Side-chain swaps in a nanobody directed at a Chryseobacterium DUF1508 protein

The target is a DUF1508 domain-containing protein from Chryseobacterium, with the sequence: MAKYIIRKSFDGKYWWVLIAPNGDNLLTSDAYTSKEGCLNGVQTSKESLKDSNFKMLMTARKYEPYFTQIADNYQILARSEIYPAAYARDAATDTVKNYAADAVIEDLS

The starting nanobody, numbered sequentially along its chain, is: QVQLVESGGGLVQPGGSLRLSCAASGSDFMFYLHGWYRQAPGKQRELVAHITPNGRINYADSVKGRFTISRDNAKNTVYLQMNSLKPEDTAVYYCNEGDGFFGGGYGLDDDEFASWGQGTQVTVSS

In silico complex, binder last:
Amino acid sequence: MAKYIIRKSFDGKYWWVLIAPNGDNLLTSDAYTSKEGCLNGVQTSKESLKDSNFKMLMTARKYEPYFTQIADNYQILARSEIYPAAYARDAATDTVKNYAADAVIEDLS
Amino acid sequence: QVQLVESGGGLVQPGGSLRLSCAASGSDFMFYLHGWYRQAPGKQRELVAHITPNGRINYADSVKGRFTISRDNAKNTVYLQMNSLKPEDTAVYYCNEGDGFFGGGYGLDDDEFASWGQGTQVTVSS
């Protein structure tokens, strides 16, 4: 079962991660000033699962593959882990598309 | 590698202002972190300000309230407006494009950078 985990940082900001069924970290969100905003971000992430909601990128320094999830208005919701190759990055986007909509939410904030 | 060209430095009296510009080459400008760093003679390079892809800004404590970072995605350019300049602001200023997305201690720090240009000298003296 994939899951969204809600966390709170020491400065009072909230953020979420999406964890794959195998335990891999798929997405790490931007920071939110409230838990309600963070939970709305999770819902937006669950609804942003079209090909157009994923931007395939390379890191600027080491040219390593990753992706971002973007909302329909182009706001960046979250960043993936860095992958060893483009095919691994691409497979991880498929995992997000397949599992995020039904992922449970675990509030550890 | 992205090419970064800093400009706008110069000699200014204490209390004066300068605006630095950094033009970036490349296509995905809005998806990267941009920052300004400075290095005074004999000192380590230090962060001045950075702006994340979503527009979240962080400043070094020494420049808060005096400096403003901004970005124009249409021109692939990041700016640093420097007001109320002091002699301790004297340094070579470098811009950078980096991989930190969420800066400011919100889950990620950014100490990995693609390249550093020649920089632009800012000198504040009477």

Every structure and outcome described here is a computed prediction, and no binding has been measured.

1. The first mutant carries F102I in CDR3, replacing a phenylalanine that lies against target residues S29, D30, A78 and R79. Predicted binding is weaker than for the starting design, which remains the baseline, the best design so far. The mutant cannot be placed reliably on the target, so its contacts are uncertain. A branched isoleucine may be unable to cover the surface that the flat ring spans.

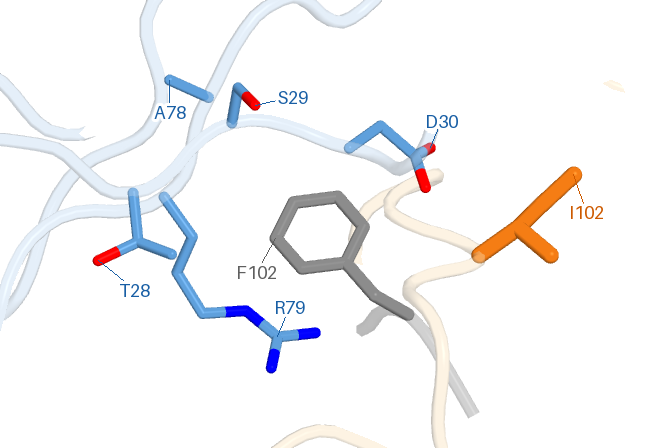
The F102I swap, with the old side chain in gray, the new one in orange and target residues T28, S29, D30, A78 and R79 in blue. The close-ups each come from a single predicted structure, whose polar contacts are dashed; the discussion ignores those that don't recur across predictions.

2. In Y32R/S115V, the CDR1 tyrosine being replaced hydrogen-bonds to the backbone of target M58 and touches A60, while the CDR3 serine has no lasting contact. This mutant is expected to be a much stronger binder and becomes the baseline. R32 preserves both contacts of the tyrosine, and V115 settles against target A60 and R61. Binder D99 gains packing and a hydrogen bond with target Y66, and binder E112 forms a salt bridge with target K62, although binder D99 and A114 stop packing against target A60. The valine's added nonpolar contact is a plausible contributor, but the two swaps cannot be separated here.

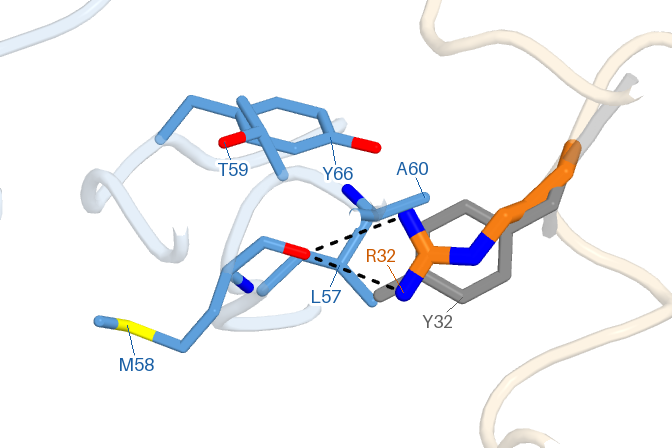
The Y32R swap beside target residues L57, M58, T59, A60 and Y66.

3. Y106D/F113D exchanges two aromatic CDR3 residues for aspartates. Y106 rests on target R79 and I82, and F113 also touches I82. The pair is predicted to improve binding and is carried forward. D106 has no stable partner, whereas D113 lies against target K62 and forms a salt bridge with it, despite the like charge of target E64 nearby. New hydrogen bonds join binder R32 to target Y66 and the backbone of binder E112 to target R61. An acidic group may suit this basic target loop, though either swap could account for the gain.

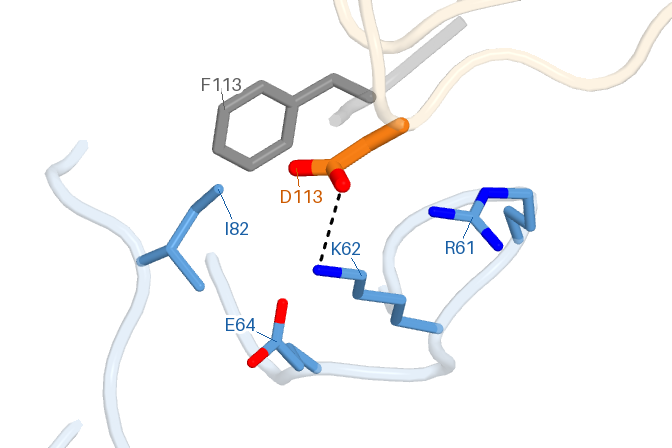
The F113D swap with target residues R61, K62, E64 and I82.

4. F31L/G103V alters a CDR1 ring that contacts target K55, L57 and I76, and a CDR3 glycine that shares a backbone-to-backbone hydrogen bond with target S29. Predicted binding is reduced, and the baseline stands. L31 reaches the same residues as the ring, but V103 loses the bond to S29, and binder R32 loses its bond to target Y66. The contacts cast suspicion on the valine, which may disfavor a backbone shape that glycine adopts easily.

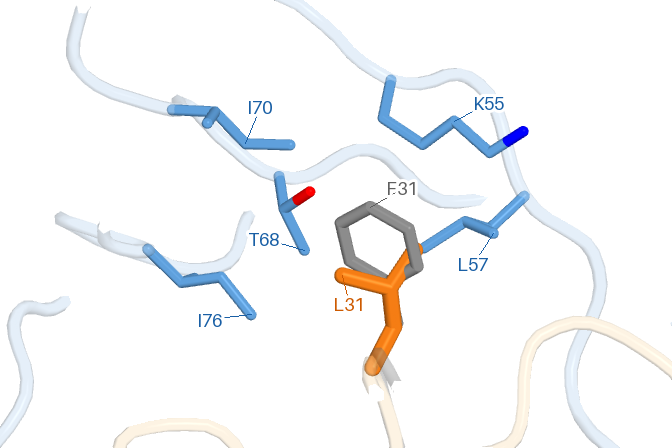
The F31L swap among target residues K55, L57, T68, I70 and I76.

5. Both swaps of T52I/N54D fall in CDR2. T52 makes no consistent contact, while N54 hydrogen-bonds to target D30 and to the backbone of target I76, against which it also packs. Predicted binding is much weaker, so neither swap is kept. I52 remains unengaged, and D54 merely lies against target Q75. Binder F101 picks up target S29, but binder F31 leaves target I76 and binder R32 no longer bonds to target Y66. Loss of the asparagine's hydrogen bonds is a likely cause, although the isoleucine may contribute.

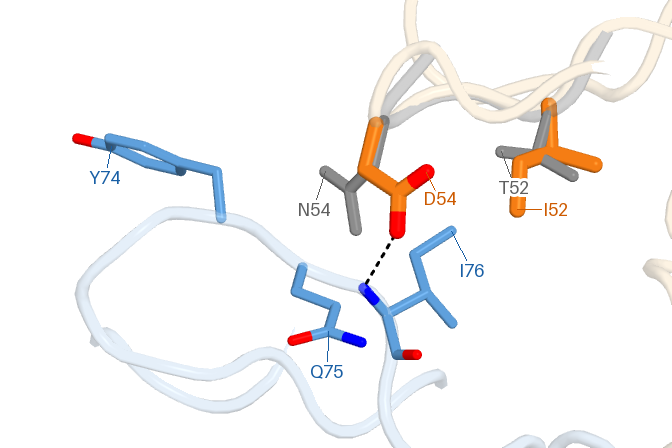
The N54D and T52I swaps near target Y74, Q75 and I76, with the old binder laid onto the new pose.

6. N54G/F102L removes the amide that links target D30 and I76, and replaces the CDR3 phenylalanine, which contacts target T28 in this baseline. The mutant is inferior by the score and is set aside. G54 only grazes D30, L102 sits against target S29, D30 and R79, and binder R56 adds contact with target A31. Glycine cannot supply the amide's hydrogen bonds, and leucine may be an imperfect substitute for a ring, so either swap could be responsible.

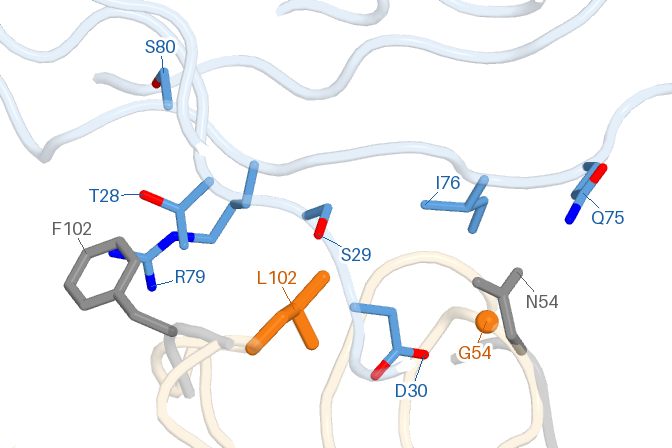
The F102L and N54G swaps with target residues including T28, S29, D30, I76 and R79.

7. R32Y/D113N restores the original tyrosine and neutralizes a CDR3 aspartate. R32 bonds to target Y66 and the M58 backbone and touches A60, while D113 forms the salt bridge with target K62. Predicted binding is essentially unchanged, and the baseline retains R32 and D113. Y32 keeps the M58 and A60 contacts, N113 hydrogen-bonds to K62, and binder D99 no longer packs against target Y66. Unless the swaps offset each other, neither charge appears essential when a neutral residue reaches much the same partners.

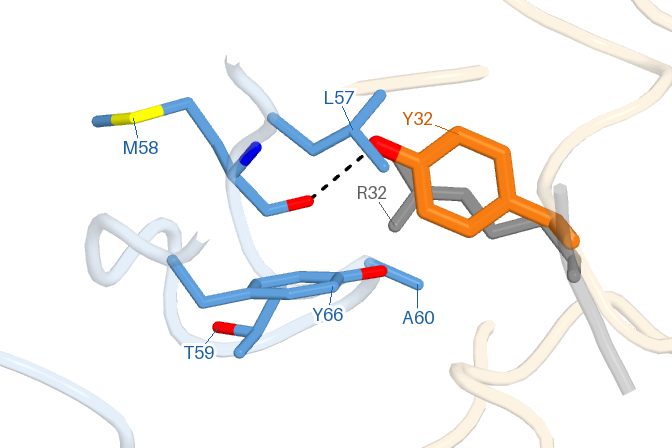
The R32Y swap beside target residues L57, M58, T59, A60 and Y66.

8. G104Y puts a large ring on a CDR3 glycine that only brushes target S9 and W15. Predicted binding stays about the same, and the swap is not adopted. The tyrosine finds no persistent contact, which suggests that the loop accommodates its bulk without adding to the interface.

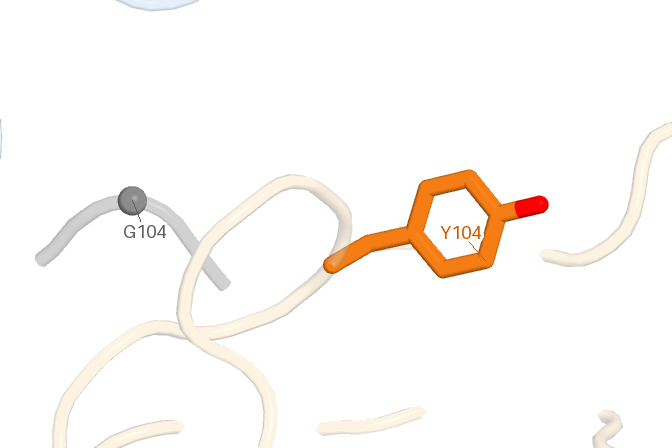
The G104Y swap, with the old binder laid onto the new pose and no target residue close enough to be drawn.

9. F31Q/D99W changes the ring that meets target K55, L57 and I76, together with a well-connected CDR3 aspartate. D99 packs against target T59 and Y66, hydrogen-bonds to Y66 and the A60 backbone, and bonds through its own backbone to target R79. The mutant is expected to be a much weaker binder and is dropped. Q31 keeps the ring's neighbors and adds a hydrogen bond to target T68. W99 lies across target T59, Y66, R79 and I82 but makes none of the aspartate's hydrogen bonds. Binder D113 trades its salt bridge for bonds to the backbone of target A60 and R61, and binder R32 loses target Y66. Bulk probably cannot replace the polar network at position 99, though the glutamine may share the blame.

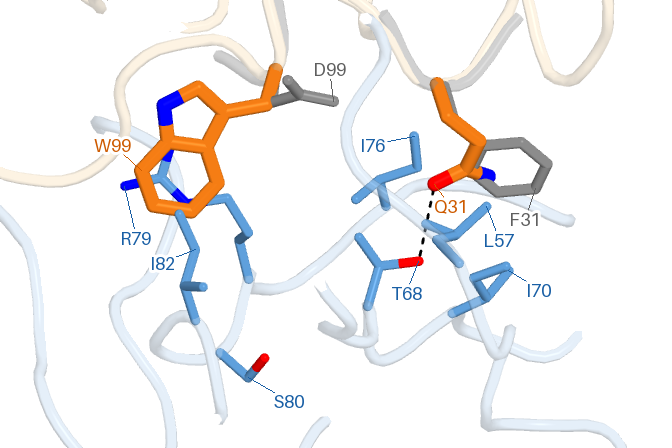
The D99W and F31Q swaps with target residues including L57, T68, I76, R79 and I82.

10. F101S replaces a CDR3 phenylalanine that makes only glancing contact with target R79. Predicted binding is improved, and this mutant becomes the baseline. The serine touches R79 just as lightly, so the contacts do not explain the gain. One possibility is that a small polar residue suits the loop better than a hydrophobic ring with little to pack against.

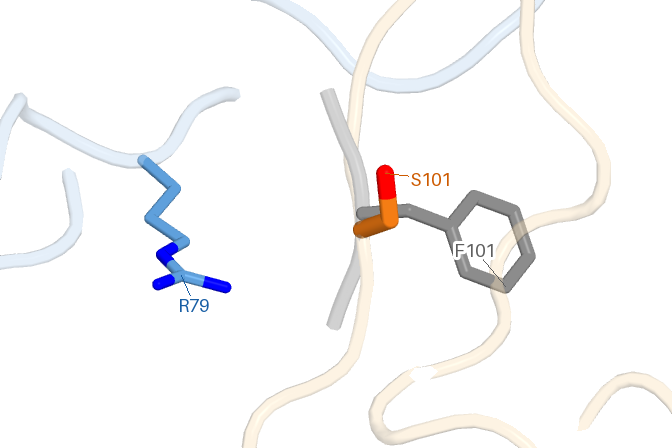
The F101S swap next to target residue R79.

11. F31I/G105T introduces two β-branched residues, one for the ring on target K55, L57 and I76 and one for a CDR3 glycine with no regular partner. The combination is predicted to impair binding greatly, leaving the baseline in place. The nanobody shifts on the target, bringing I31 against target Y66 and I82, while T105 remains unengaged. Binder D28 loses both its salt bridge to target K55 and its contact with L57, and binder D99 loses its bond to the target A60 backbone. Branching next to the backbone may fit poorly at position 31 or restrict the loop at position 105.

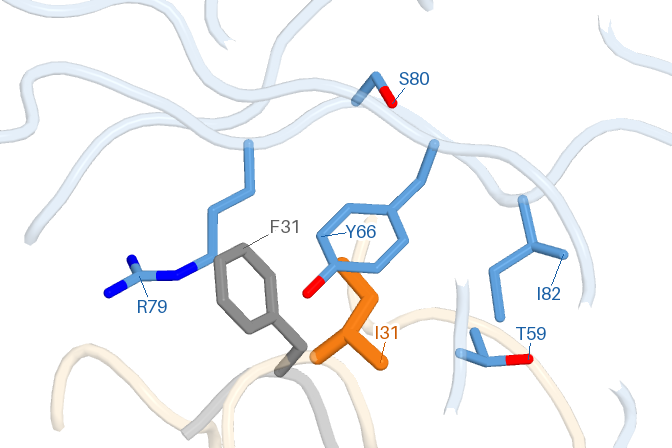
The F31I swap with target T59, Y66, R79, S80 and I82, the old binder being laid onto the new pose.

12. P53A/G103S replaces a CDR2 proline at the edge of target I76 and the glycine whose backbone pairs with that of target S29. Predicted binding is weaker, and both original residues stay. A53 skims I76 as the proline does, but S103 lacks the S29 bond and only just reaches target T28. Both valine and serine at position 103 thus coincide with loss of this bond, suggesting a need for glycine, although removing the proline's rigidity could also matter.

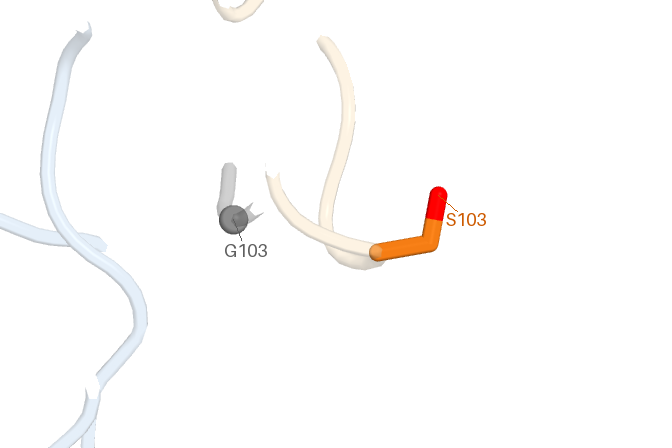
The G103S swap, with the old binder laid onto the new pose and no target residue near enough to show.

13. F31L is now made alone, at the CDR1 position facing target K55, L57 and I76. The mutant is about level with the baseline by the score, and F31 is retained. Leucine maintains the same contacts, so an aromatic ring seems unnecessary here. Although the baseline has since acquired S101, this points to G103V as the likely source of the loss in mutant 4.

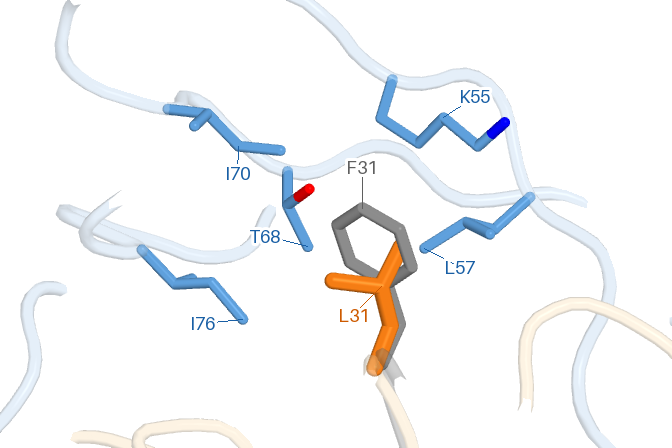
The F31L swap among target residues K55, L57, T68, I70 and I76.

14. G98R/G104A adds side chains to two CDR3 glycines, the first in faint contact with target A60 and the second with target S9 and W15. The result is expected to be a weaker binder and is not carried forward. R98 finds no steady partner, while A104 packs against W15. These contacts offer no clear explanation. Since position 104 tolerates tyrosine, the arginine is the likelier cause, perhaps through its bulk or charge at the base of the loop.

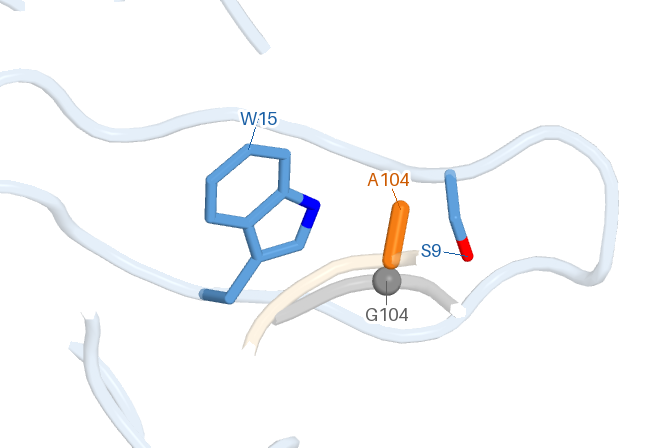
The G104A swap with target residues S9 and W15.

15. N54D alone converts to a carboxylate the amide that bonds to target D30 and the I76 backbone. Predicted binding is greatly reduced, and the baseline keeps its asparagine. D54 loses both bonds and places a negative charge beside D30. In CDR3, binder G100 loses its backbone bond to target R79, and binder F102 leaves target T28 and S29 while gaining I82; binder D113 adds packing against target K62. Aspartate is nearly the same size as asparagine, so the penalty probably reflects the missing hydrogen-bond donor and the added charge. This swap could by itself account for mutant 5.

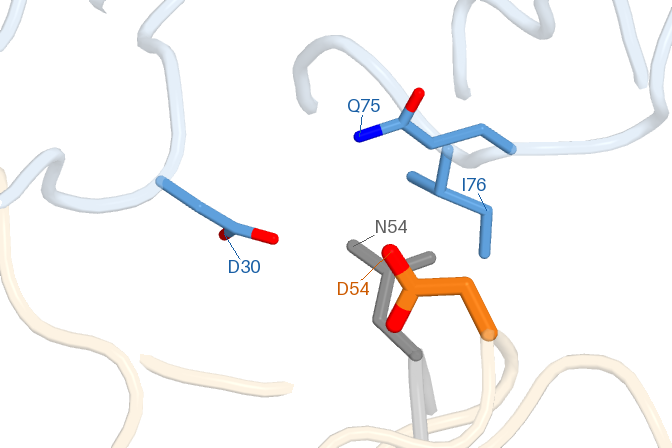
The N54D swap with target residues D30, Q75 and I76.

16. F102I is made in the current baseline, where the ring spans target T28, S29, D30, I76, A78 and R79. The swap is predicted to impair binding and is not retained. I102 lies against target E81 and I82 instead, and the backbone bonds from binder G100 to target R79 and from binder G103 to target S29 both disappear. The phenylalanine appears to fill its own site while also holding the neighboring CDR3 backbone in position.

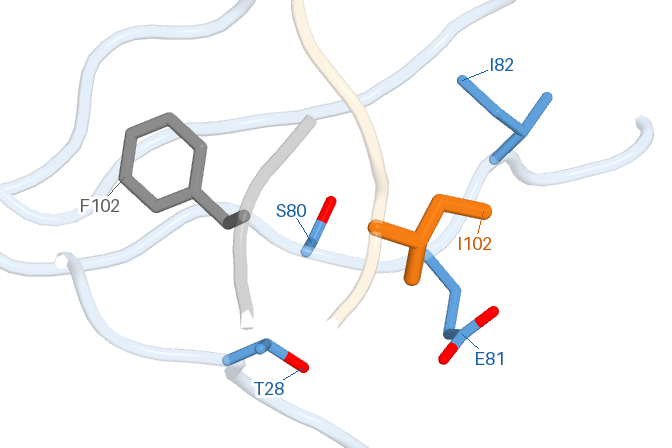
The F102I swap near target T28, S80, E81 and I82, with the old binder laid onto the new pose.

The best design overall is mutant 10, which carries Y32R/F101S/Y106D/F113D/S115V. Its predicted binding is much stronger than that of the starting nanobody, and its interface is modelled with confidence. Its sequence is: QVQLVESGGGLVQPGGSLRLSCAASGSDFMFRLHGWYRQAPGKQRELVAHITPNGRINYADSVKGRFTISRDNAKNTVYLQMNSLKPEDTAVYYCNEGDGSFGGGDGLDDDEDAVWGQGTQVTVSS

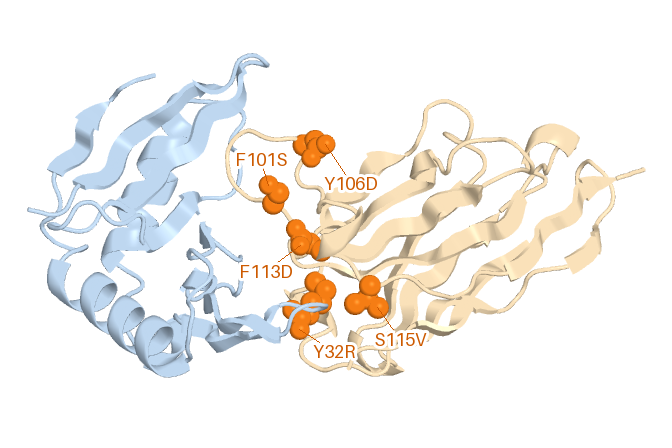
The whole final complex, with the target in pale blue, the binder in pale orange and the side chains that differ from the start as orange spheres.

Against this target, the predictions favor preserving a core of CDR2 and CDR3 contacts. Binder position 54 is best served by asparagine, which links target D30 to the I76 backbone while binder R56 pairs with the same acid. Position 102 favors phenylalanine, spread between target T28–D30 and I76, A78 and R79. With less certainty, because the evidence comes from paired swaps, position 99 favors aspartate for its bonds to target A60 and Y66, and position 103 favors glycine for backbone pairing with target S29.

Around this core, the predictions favor phenylalanine or leucine at binder position 31, against target K55, L57 and I76, and appear to accept arginine or tyrosine at position 32, bonded to the target M58 backbone. The higher-ranked designs meet the target's A60–K62 loop with valine at 115 and aspartate or asparagine at 113, and serine is preferred to phenylalanine at the lightly engaged position 101. The clearest things to avoid are aspartate at 54 and isoleucine at 102. Tryptophan at 99, side chains at 103, and the pairs F31I/G105T and G98R/G104A also accompany weaker predicted binding.